The target was a CoA-binding domain-containing protein from Bacteroidota.

Target sequence: MKKTTLVIGASLNESRYSNKAIRLLVENEINTLAIGIKEGEVSDVHICVEKELFENIDTVTLYINPIIQKGYYDYILSLKPVRVIFNPGTENNEFIEILKSNNILVEEACTLVLLSTNQYN

Starting nanobody, numbered sequentially along the chain: EVQLVESGGGVVQPGRSLRLSCAASGFTLGLYGMHWVRQAPGKGLEWIGNIRPGGILDYNPSLKSLVTISRDDSTNTLYLQMNSLRAEDTAIYYCARDDQYDYDGKEGIERLTSWGKGTLVTVSS

In silico complex, binder last:
Amino acid sequence: MKKTTLVIGASLNESRYSNKAIRLLVENEINTLAIGIKEGEVSDVHICVEKELFENIDTVTLYINPIIQKGYYDYILSLKPVRVIFNPGTENNEFIEILKSNNILVEEACTLVLLSTNQYN
Amino acid sequence: EVQLVESGGGVVQPGRSLRLSCAASGFTLGLYGMHWVRQAPGKGLEWIGNIRPGGILDYNPSLKSLVTISRDDSTNTLYLQMNSLRAEDTAIYYCARDDQYDYDGKEGIERLTSWGKGTLVTVSS
């Protein structure tokens, strides 16, 4: 079964880290889903604007700040991911502790660097 | 506490070169995208370029041949090398940190969240 990555905080703007991350995930043949504030498509990945009931999420990679993350705690826990990645500037000690207490792996890393150095999987 | 302190500004003659420094504290500089931005007297902000995690560089096309951005991870310091300076390069030069998340509709330079106080460069004969 292919591991699926959910990008939260996805942007249609090609200069943004989340946009680059979606494109690189697809280029690395990783099954990719996205949630953002504006509906659209990046590399044939649809950006949803609602908290969709996705299944079989292996990794959630965060491109939302800690304030916005508070509204995502229950949703992300409900997805039961194996791993949550906190990209630089998204670190949130409160959420990190919640995730660890629910046996979800936490990685504080840049997704683009992990992908470009073959360290994502 | 996140701090960025620029230095190396001053008065220089046209045609000369200058290297600016940006000392970072409170975070590991190499884990973030870092930008140089300038503001000439009476003008808006002008993006110079950035260096991202992994050492990836991007420059304003109009300045690409005149500037070089670099980073020293051992001293947690960002640099801007400027060559062949002209009077039009007179400006306050800022470094700024780029967090990897979306903001409330802000675009371009306005989305950068942590800025230094700037260093003045005056190019005058």
């Amino acid at each position: 079964m292919k591991k699926t990555t959910l990008v939260i905080g996805a942007s249609l703007n090609e200069s943004r880290y989340s946009n680059k991350a979606i494109r690189l995930l697809v280029e690395n043949e990783i099954n990719t889903l996205a949630i953002g504030i504006k509906e659209g498509e990046v590399s044939d990945v649809h950006i949803c604007v609602e908290k969709e009931l996705f299944e079989n999420i292996d990794t959630v990679t965060l491109y939302i700040n800690p304030i916005i993350q508070k509204g995502y705690y229950d949703y992300i826990l409900s997805l039961k991911p194996v791993r949550v990645i906190f990209n630089p500037g998204t670190e949130n000690n409160e959420f990190i502790e919640i995730l660890k207490s629910n046996n979800i792996l936490v990685e504080e890393a840049c997704t683009l660097v992990l992908l470009s150095t073959n360290q994502y999987n | 506490e996140v701090q960025l302190v620029e230095s190396g500004g001053g008065v220089v003659q046209p045609g000369r070169s200058l290297r600016l420094s940006c000392a970072a504290s409170g975070f590991t500089l190499g884990l973030y995208g870092m930008h140089w931005v300038r503001q000439a007297p009476g003008k808006g902000l002008e993006w110079i370029g950035n260096i991202r995690p992994g050492g990836i560089l991007d420059y304003n096309p109009s300045l690409k041949s005149l500037v070089t951005i670099s980073r020293d991870d051992s001293t947690n310091t960002l640099y801007l090398q400027m060559n062949s300076l002209r009077a039009e390069d007179t400006a306050i030069y800022y470094c700024a940190r780029d967090d990897q998340y979306d903001y409330d509709g802000k675009e371009g330079i306005e989305r950068l969240t942590s800025w230094g106080k700037g260093t003045l460069v005056t190019v005058s004969s």

All structures and outcomes described here were computed predictions, and no affinity was measured.

## Variant 1: E107P

The binder's Glu107, in CDR3, formed a hydrogen bond with target Asn13. Here E107P sharply lowered predicted binding, and the starting design remained the incumbent.

The variant could not be placed reliably on the target. Proline cannot make that side-chain hydrogen bond and also restricts the backbone, so it may have disturbed the shape of the loop.

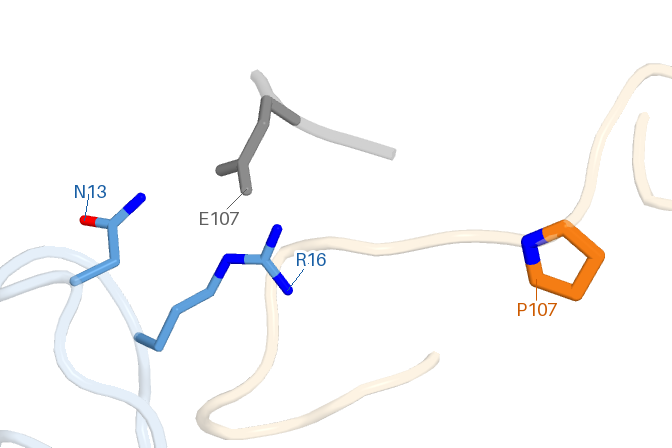
E107P laid onto the earlier design's pose, with the old side chain in gray, the new one in orange, and target Asn13 and Arg16 in blue. Here and below, any dashes link polar atoms that lie close in one sampled model; the text follows the consensus of the predictions, so the two can differ.

## Variant 2: R52D and K106Y

In the binder, CDR2 Arg52 rested against target Tyr17, close to the like charge of target Lys20, while CDR3 Lys106 made a backbone hydrogen bond to target Arg16. Computationally, the binder carrying R52D and K106Y bound far less favorably than the incumbent.

No dependable binding geometry emerged, and this variant alone could not show which substitution was responsible.

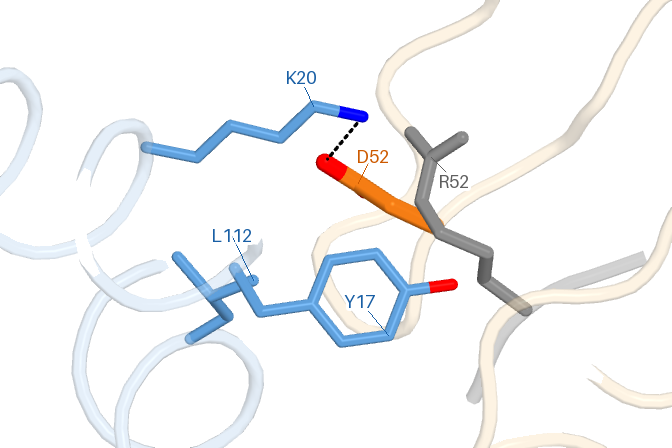
R52D with target Tyr17, Lys20 and Leu112.

## Variant 3: Y32M

The binder's Tyr32, in CDR1, lay against target Pro88. Modeling suggested that, upon Y32M, the binder lost affinity for the target.

The complex was too uncertain to assign new contacts. Aromatic rings often stack well on proline, and a flexible methionine, lacking both ring and hydroxyl, probably fitted this spot less well.

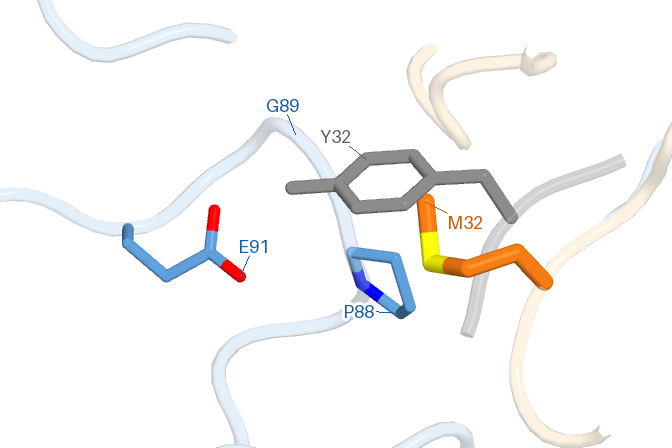
Y32M with target Pro88, Gly89 and Glu91.

## Variant 4: D98E and Y103D

In the binder's CDR3, Asp98 touched target Tyr17 and hydrogen-bonded to it, while Tyr103 only grazed target Asn65. Together, D98E and Y103D yielded a binder predicted to grip the target more firmly, and it became the incumbent.

Glu98 kept the same interactions with Tyr17, Asp103 still only brushed Asn65, and binder Glu107 lost its hydrogen bond to target Asn13. These contacts did not explain the gain, and neither substitution could be credited alone.

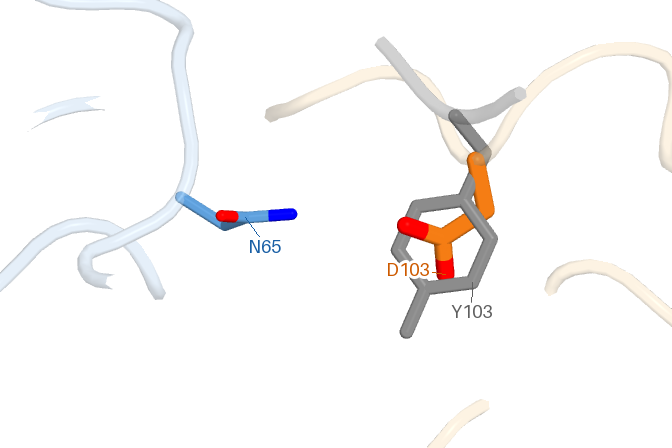
Y103D beside target Asn65.

## Variant 5: D99I

Asp99 in the binder's CDR3 sat against target Gly89. Judged against the incumbent, D99I conferred diminished predicted binding.

The model gave no trustworthy placement. Glycine exposes mostly backbone, which may accommodate a small polar neighbor more readily than a branched, hydrophobic one.

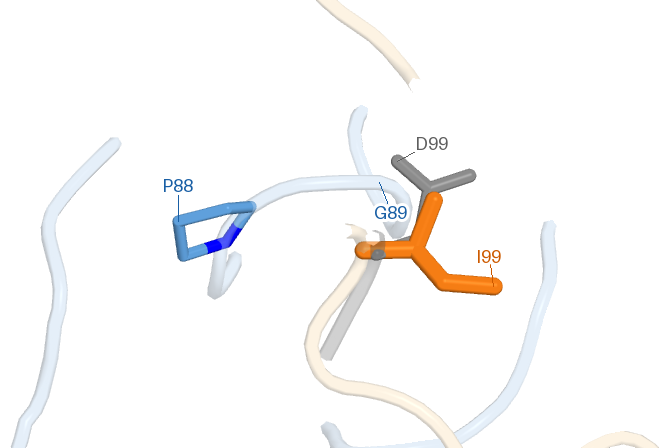
D99I with target Pro88 and Gly89.

## Variant 6: Y101W

The binder's CDR3 Tyr101 lay across target Tyr63, Ile64, Asn65, Gly89 and Thr90. Carrying Y101W, the binder was expected to attach about as firmly as the incumbent, so tyrosine stayed.

Trp101 covered the same residues, and binder Tyr32 gained a contact with target Gly89. The patch appeared to accept either aromatic side chain, with no evident benefit from the larger one.

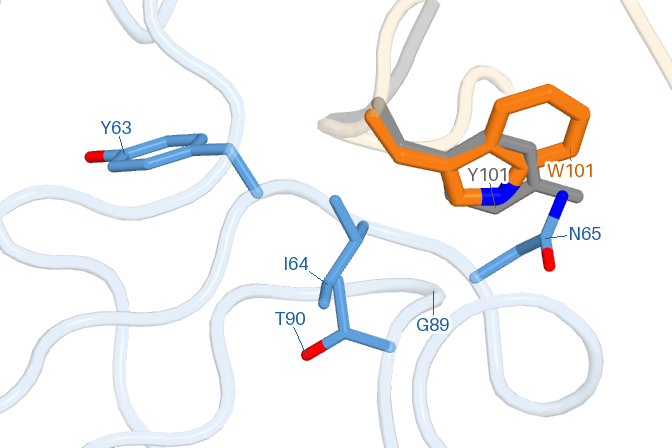
Y101W among target Tyr63, Ile64, Asn65, Gly89 and Thr90.

## Variant 7: D104N

Asp104 in the binder's CDR3 had no consistent contact with the target. Here D104N kept predicted binding roughly steady and was not carried forward.

Asn104 came to rest on target Ile37. Neither this contact nor the loss of negative charge seemed to matter much, as might be expected at the edge of an interface.

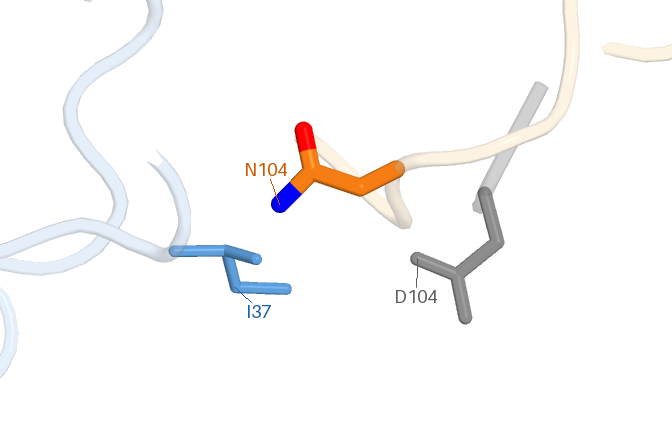
D104N beside target Ile37.

## Variant 8: R52D and E98Q

Binder Arg52 still leaned on target Tyr17 near target Lys20, and binder Glu98 both touched Tyr17 and hydrogen-bonded to it. Computationally, the binder carrying R52D and E98Q bound comparably to the incumbent, which was retained.

Asp52 formed a salt bridge with Lys20, while Gln98 stayed against Tyr17 without the hydrogen bond. Elsewhere, hydrogen bonds appeared from the binder's Tyr101 backbone to target Arg16 and from binder Asp102 to target Ser18. Binder Tyr32 lost a hydrogen bond to target Glu91, and binder Glu107 lost a salt bridge with Arg16. The gains and losses may have canceled out.

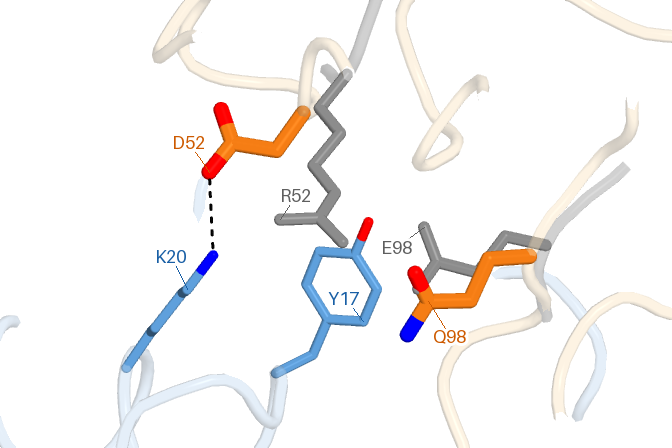
R52D and E98Q with target Tyr17 and Lys20.

## Variant 9: Q100W and D102E

In the binder's CDR3, Gln100 nestled against target Tyr17, Tyr63 and Pro88, sharing a backbone hydrogen bond with the proline. Binder Asp102 lay against target Arg16 in a salt bridge. Modeling suggested that, upon Q100W and D102E, the binder lost a great deal of affinity.

No reliable complex was obtained. Both replacements were larger than the originals, so crowding was plausible, although their effects could not be separated.

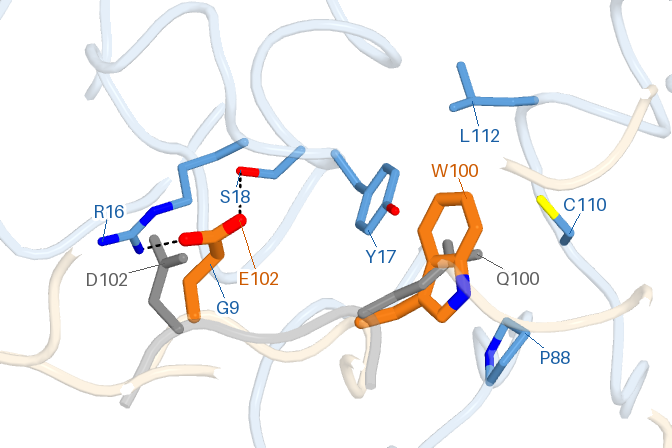
Q100W and D102E with nearby target residues, including Arg16, Tyr17, Ser18 and Pro88.

## Variant 10: Y32F and D103K

In the incumbent, Tyr32 rested on target Pro88 and hydrogen-bonded to the target's Glu91 and Gly89 backbone. Binder Asp103 scarcely reached target Asn65. Y32F with D103K yielded a binder predicted to grip the target less firmly.

Phe32 kept the Pro88 contact but made none of the hydrogen bonds, and Lys103 found no lasting partner. The missing hydroxyl was a likely contributor, though the charge reversal could also have mattered.

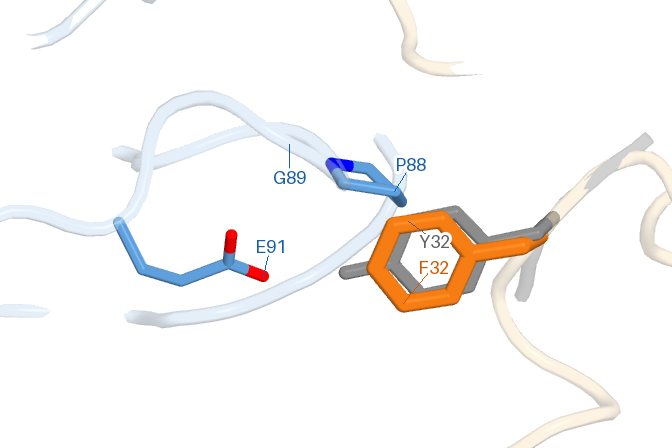
Y32F with target Pro88, Gly89 and Glu91.

## Variant 11: D103W and R111L

In the binder's CDR3, Asp103 made only glancing contact with target Asn65, and Arg111 lay against target Arg16 despite their shared positive charge. Judged against the incumbent, D103W and R111L conferred diminished binding in the model.

The variant's placement was uncertain. Any relief of charge repulsion may have been outweighed by the bulk of tryptophan or the loss of the arginine's packing.

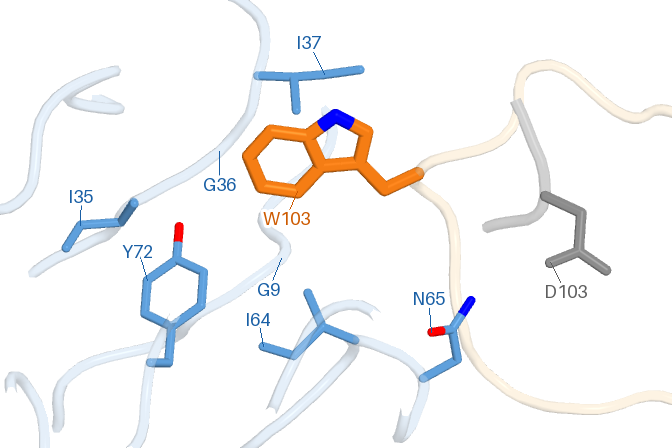
D103W laid onto the earlier design's pose, near target residues including Ile37, Ile64, Asn65 and Tyr72.

## Variant 12: Y101E

The binder's Tyr101 spanned the target patch formed by Tyr63, Ile64, Asn65, Gly89 and Thr90. Carrying Y101E, the binder was expected to attach much less firmly.

The model settled on no clear arrangement. Since tryptophan had been tolerated, this patch probably needed a broad aromatic surface, which a charged glutamate could not supply.

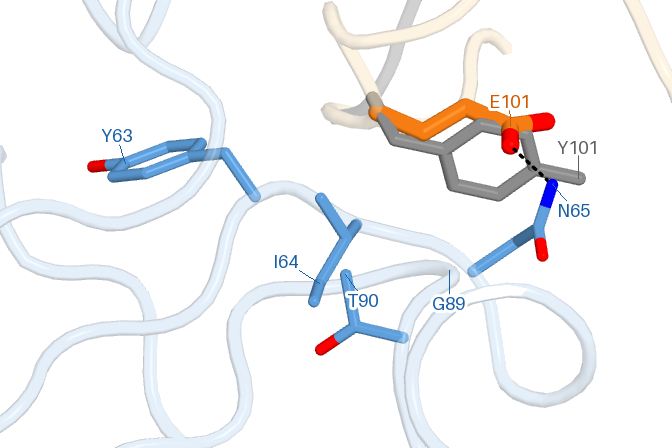
Y101E among target Tyr63, Ile64, Asn65, Gly89 and Thr90.

## Variant 13: Y32R

Binder Tyr32 combined packing against target Pro88 with hydrogen bonds to the target's Gly89 backbone and Glu91. Here Y32R lowered predicted binding.

Arg32 still touched Pro88 but lost those hydrogen bonds and formed no salt bridge with Glu91. New hydrogen bonds from binder Arg52 to the backbone of target Ser15, and from binder Asp102 to target Ser18, apparently did not compensate. Together with the methionine and phenylalanine variants, this suggested a preference for tyrosine's combination of ring and hydroxyl.

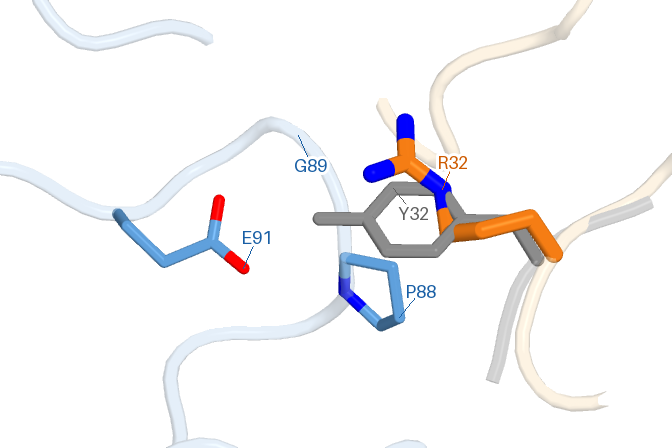
Y32R with target Pro88, Gly89 and Glu91.

## Variant 14: G33L

Gly33 in the binder's CDR1 made only faint contact with target Tyr17. Computationally, the binder carrying G33L bound far less favorably than the incumbent.

No contacts could be assigned with confidence. There may have been no room for a side chain here, or the loop may have depended on a backbone conformation that favors glycine.

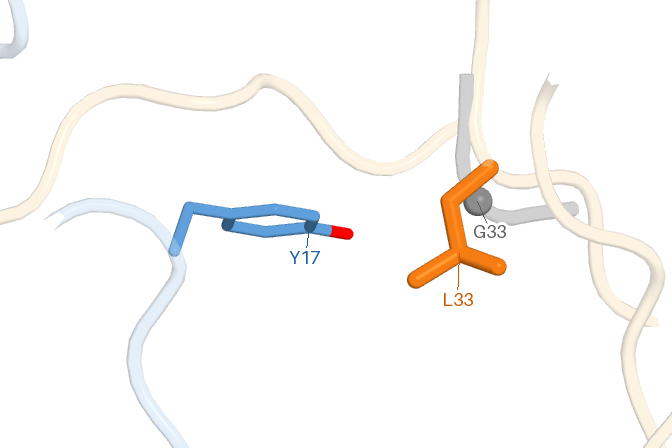
G33L beside target Tyr17.

## Variant 15: G54L

Gly54 in the binder's CDR2 lightly brushed target Val113. Modeling suggested that, upon G54L, the binder gained affinity, and this variant became the incumbent.

Leu54 settled against Val113, while binder Pro53 lost its contact with target Cys110. Leucine probably helped by covering hydrophobic surface on the target helix that glycine had left exposed.

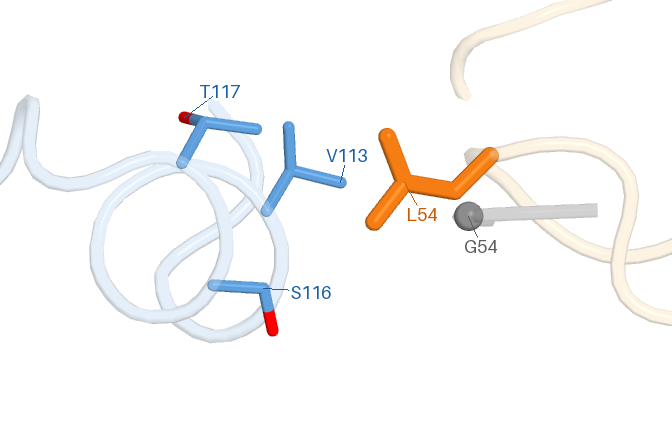
G54L with target Val113, Ser116 and Thr117.

## Variant 16: R52D

In the new incumbent, Arg52 only skimmed target Tyr17. On its own, R52D yielded a binder predicted to grip the target more firmly, and the substitution was carried forward.

Asp52 formed a salt bridge with target Lys20. The backbone of binder Gly33 gained a hydrogen bond to Tyr17, and binder Pro53 came against target Tyr17 and Cys110. In exchange, the binder gave up the Tyr32 hydrogen bond to target Glu91, the Leu54 contact with target Val113, and the Glu107 salt bridge with target Arg16.

Placing an opposite charge beside Lys20 was the likely benefit. In hindsight, K106Y and E98Q may have masked it in variants 2 and 8, although those were built on different backgrounds.

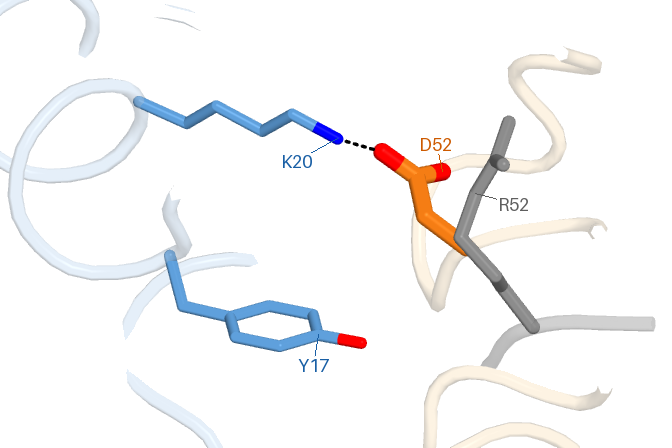
R52D with target Tyr17 and Lys20.

## Variant 17: Q100S and D102V

Binder Gln100 contacted target Tyr17, Tyr63 and Pro88, with a backbone hydrogen bond to Pro88. Binder Asp102 lay against target Arg16 and Ser18, hydrogen-bonded to the Ser18 side chain and the backbones of Tyr17 and Ser18, and paired backbone to backbone with Tyr63. Judged against the incumbent, Q100S and D102V conferred greatly diminished predicted binding.

Ser100 preserved the glutamine's contacts and added a hydrogen bond to the Pro88 backbone, whereas Val102 kept only the backbone pairing with Tyr63. Loss of the aspartate's polar network was the likelier cause, though neither substitution was tested alone.

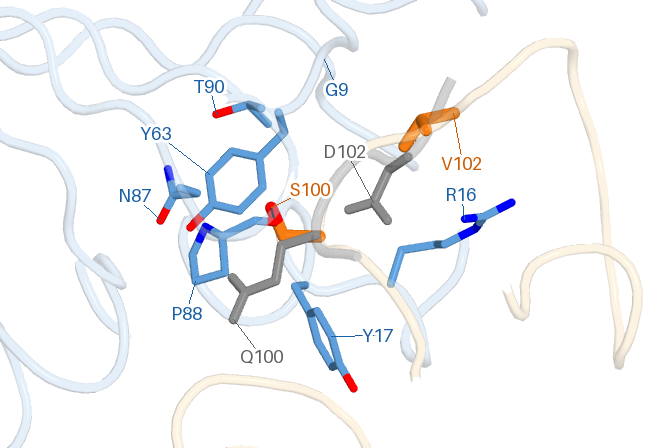
Q100S and D102V with nearby target residues, including Arg16, Tyr17, Tyr63 and Pro88.

## Final design

The best design carried R52D, G54L, D98E and Y103D. It ranked far above the start in predicted binding, and its interface was modeled with confidence.

Final sequence: EVQLVESGGGVVQPGRSLRLSCAASGFTLGLYGMHWVRQAPGKGLEWIGNIDPLGILDYNPSLKSLVTISRDDSTNTLYLQMNSLRAEDTAIYYCAREDQYDDDGKEGIERLTSWGKGTLVTVSS

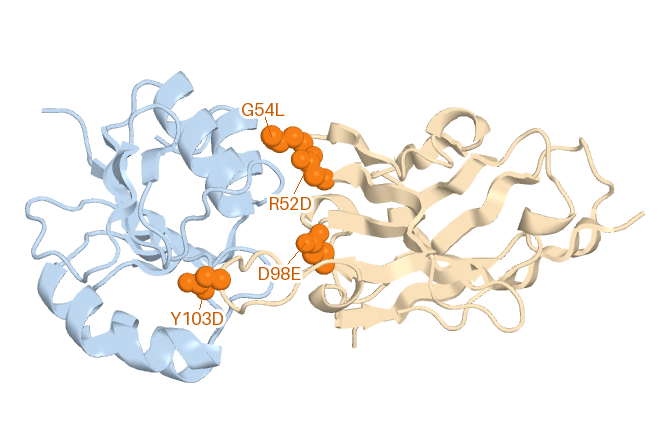
The whole final complex, with the target in pale blue, the binder in pale orange, and side chains that differ from the start as orange spheres.

## What the predictions favored

The binder's CDR3 carried most of the modeled interface. The predictions favored an aromatic residue at position 101, either tyrosine or tryptophan, against the target loops bearing Ile64 and Gly89. They also favored keeping Gln100 against target Tyr17, Tyr63 and Pro88, and Asp102 bonded around target Ser18, although these positions were only changed together. Aspartate was preferred to isoleucine at binder position 99. Binder Glu98, hydrogen-bonded to target Tyr17, and Asp103, which ended up against target Ile37, were favored as a pair.

In CDR2, the predictions favored an acidic side chain at position 52 facing target Lys20, and a hydrophobic one at position 54, where leucine finally rested on target Leu112. In CDR1, they favored tyrosine at position 32 against target Pro88 and glycine at position 33 beside target Tyr17.

The binder changes to avoid were proline at 107, a bulky side chain at 33, an acid in place of the ring at 101, and the joint replacement of Gln100 and Asp102. Replacing Lys106 with tyrosine was also suspect. Added contacts alone did not ensure better predicted binding, and the gains traceable to single substitutions appeared to come from complementing a target charge and covering a nearby hydrophobic surface.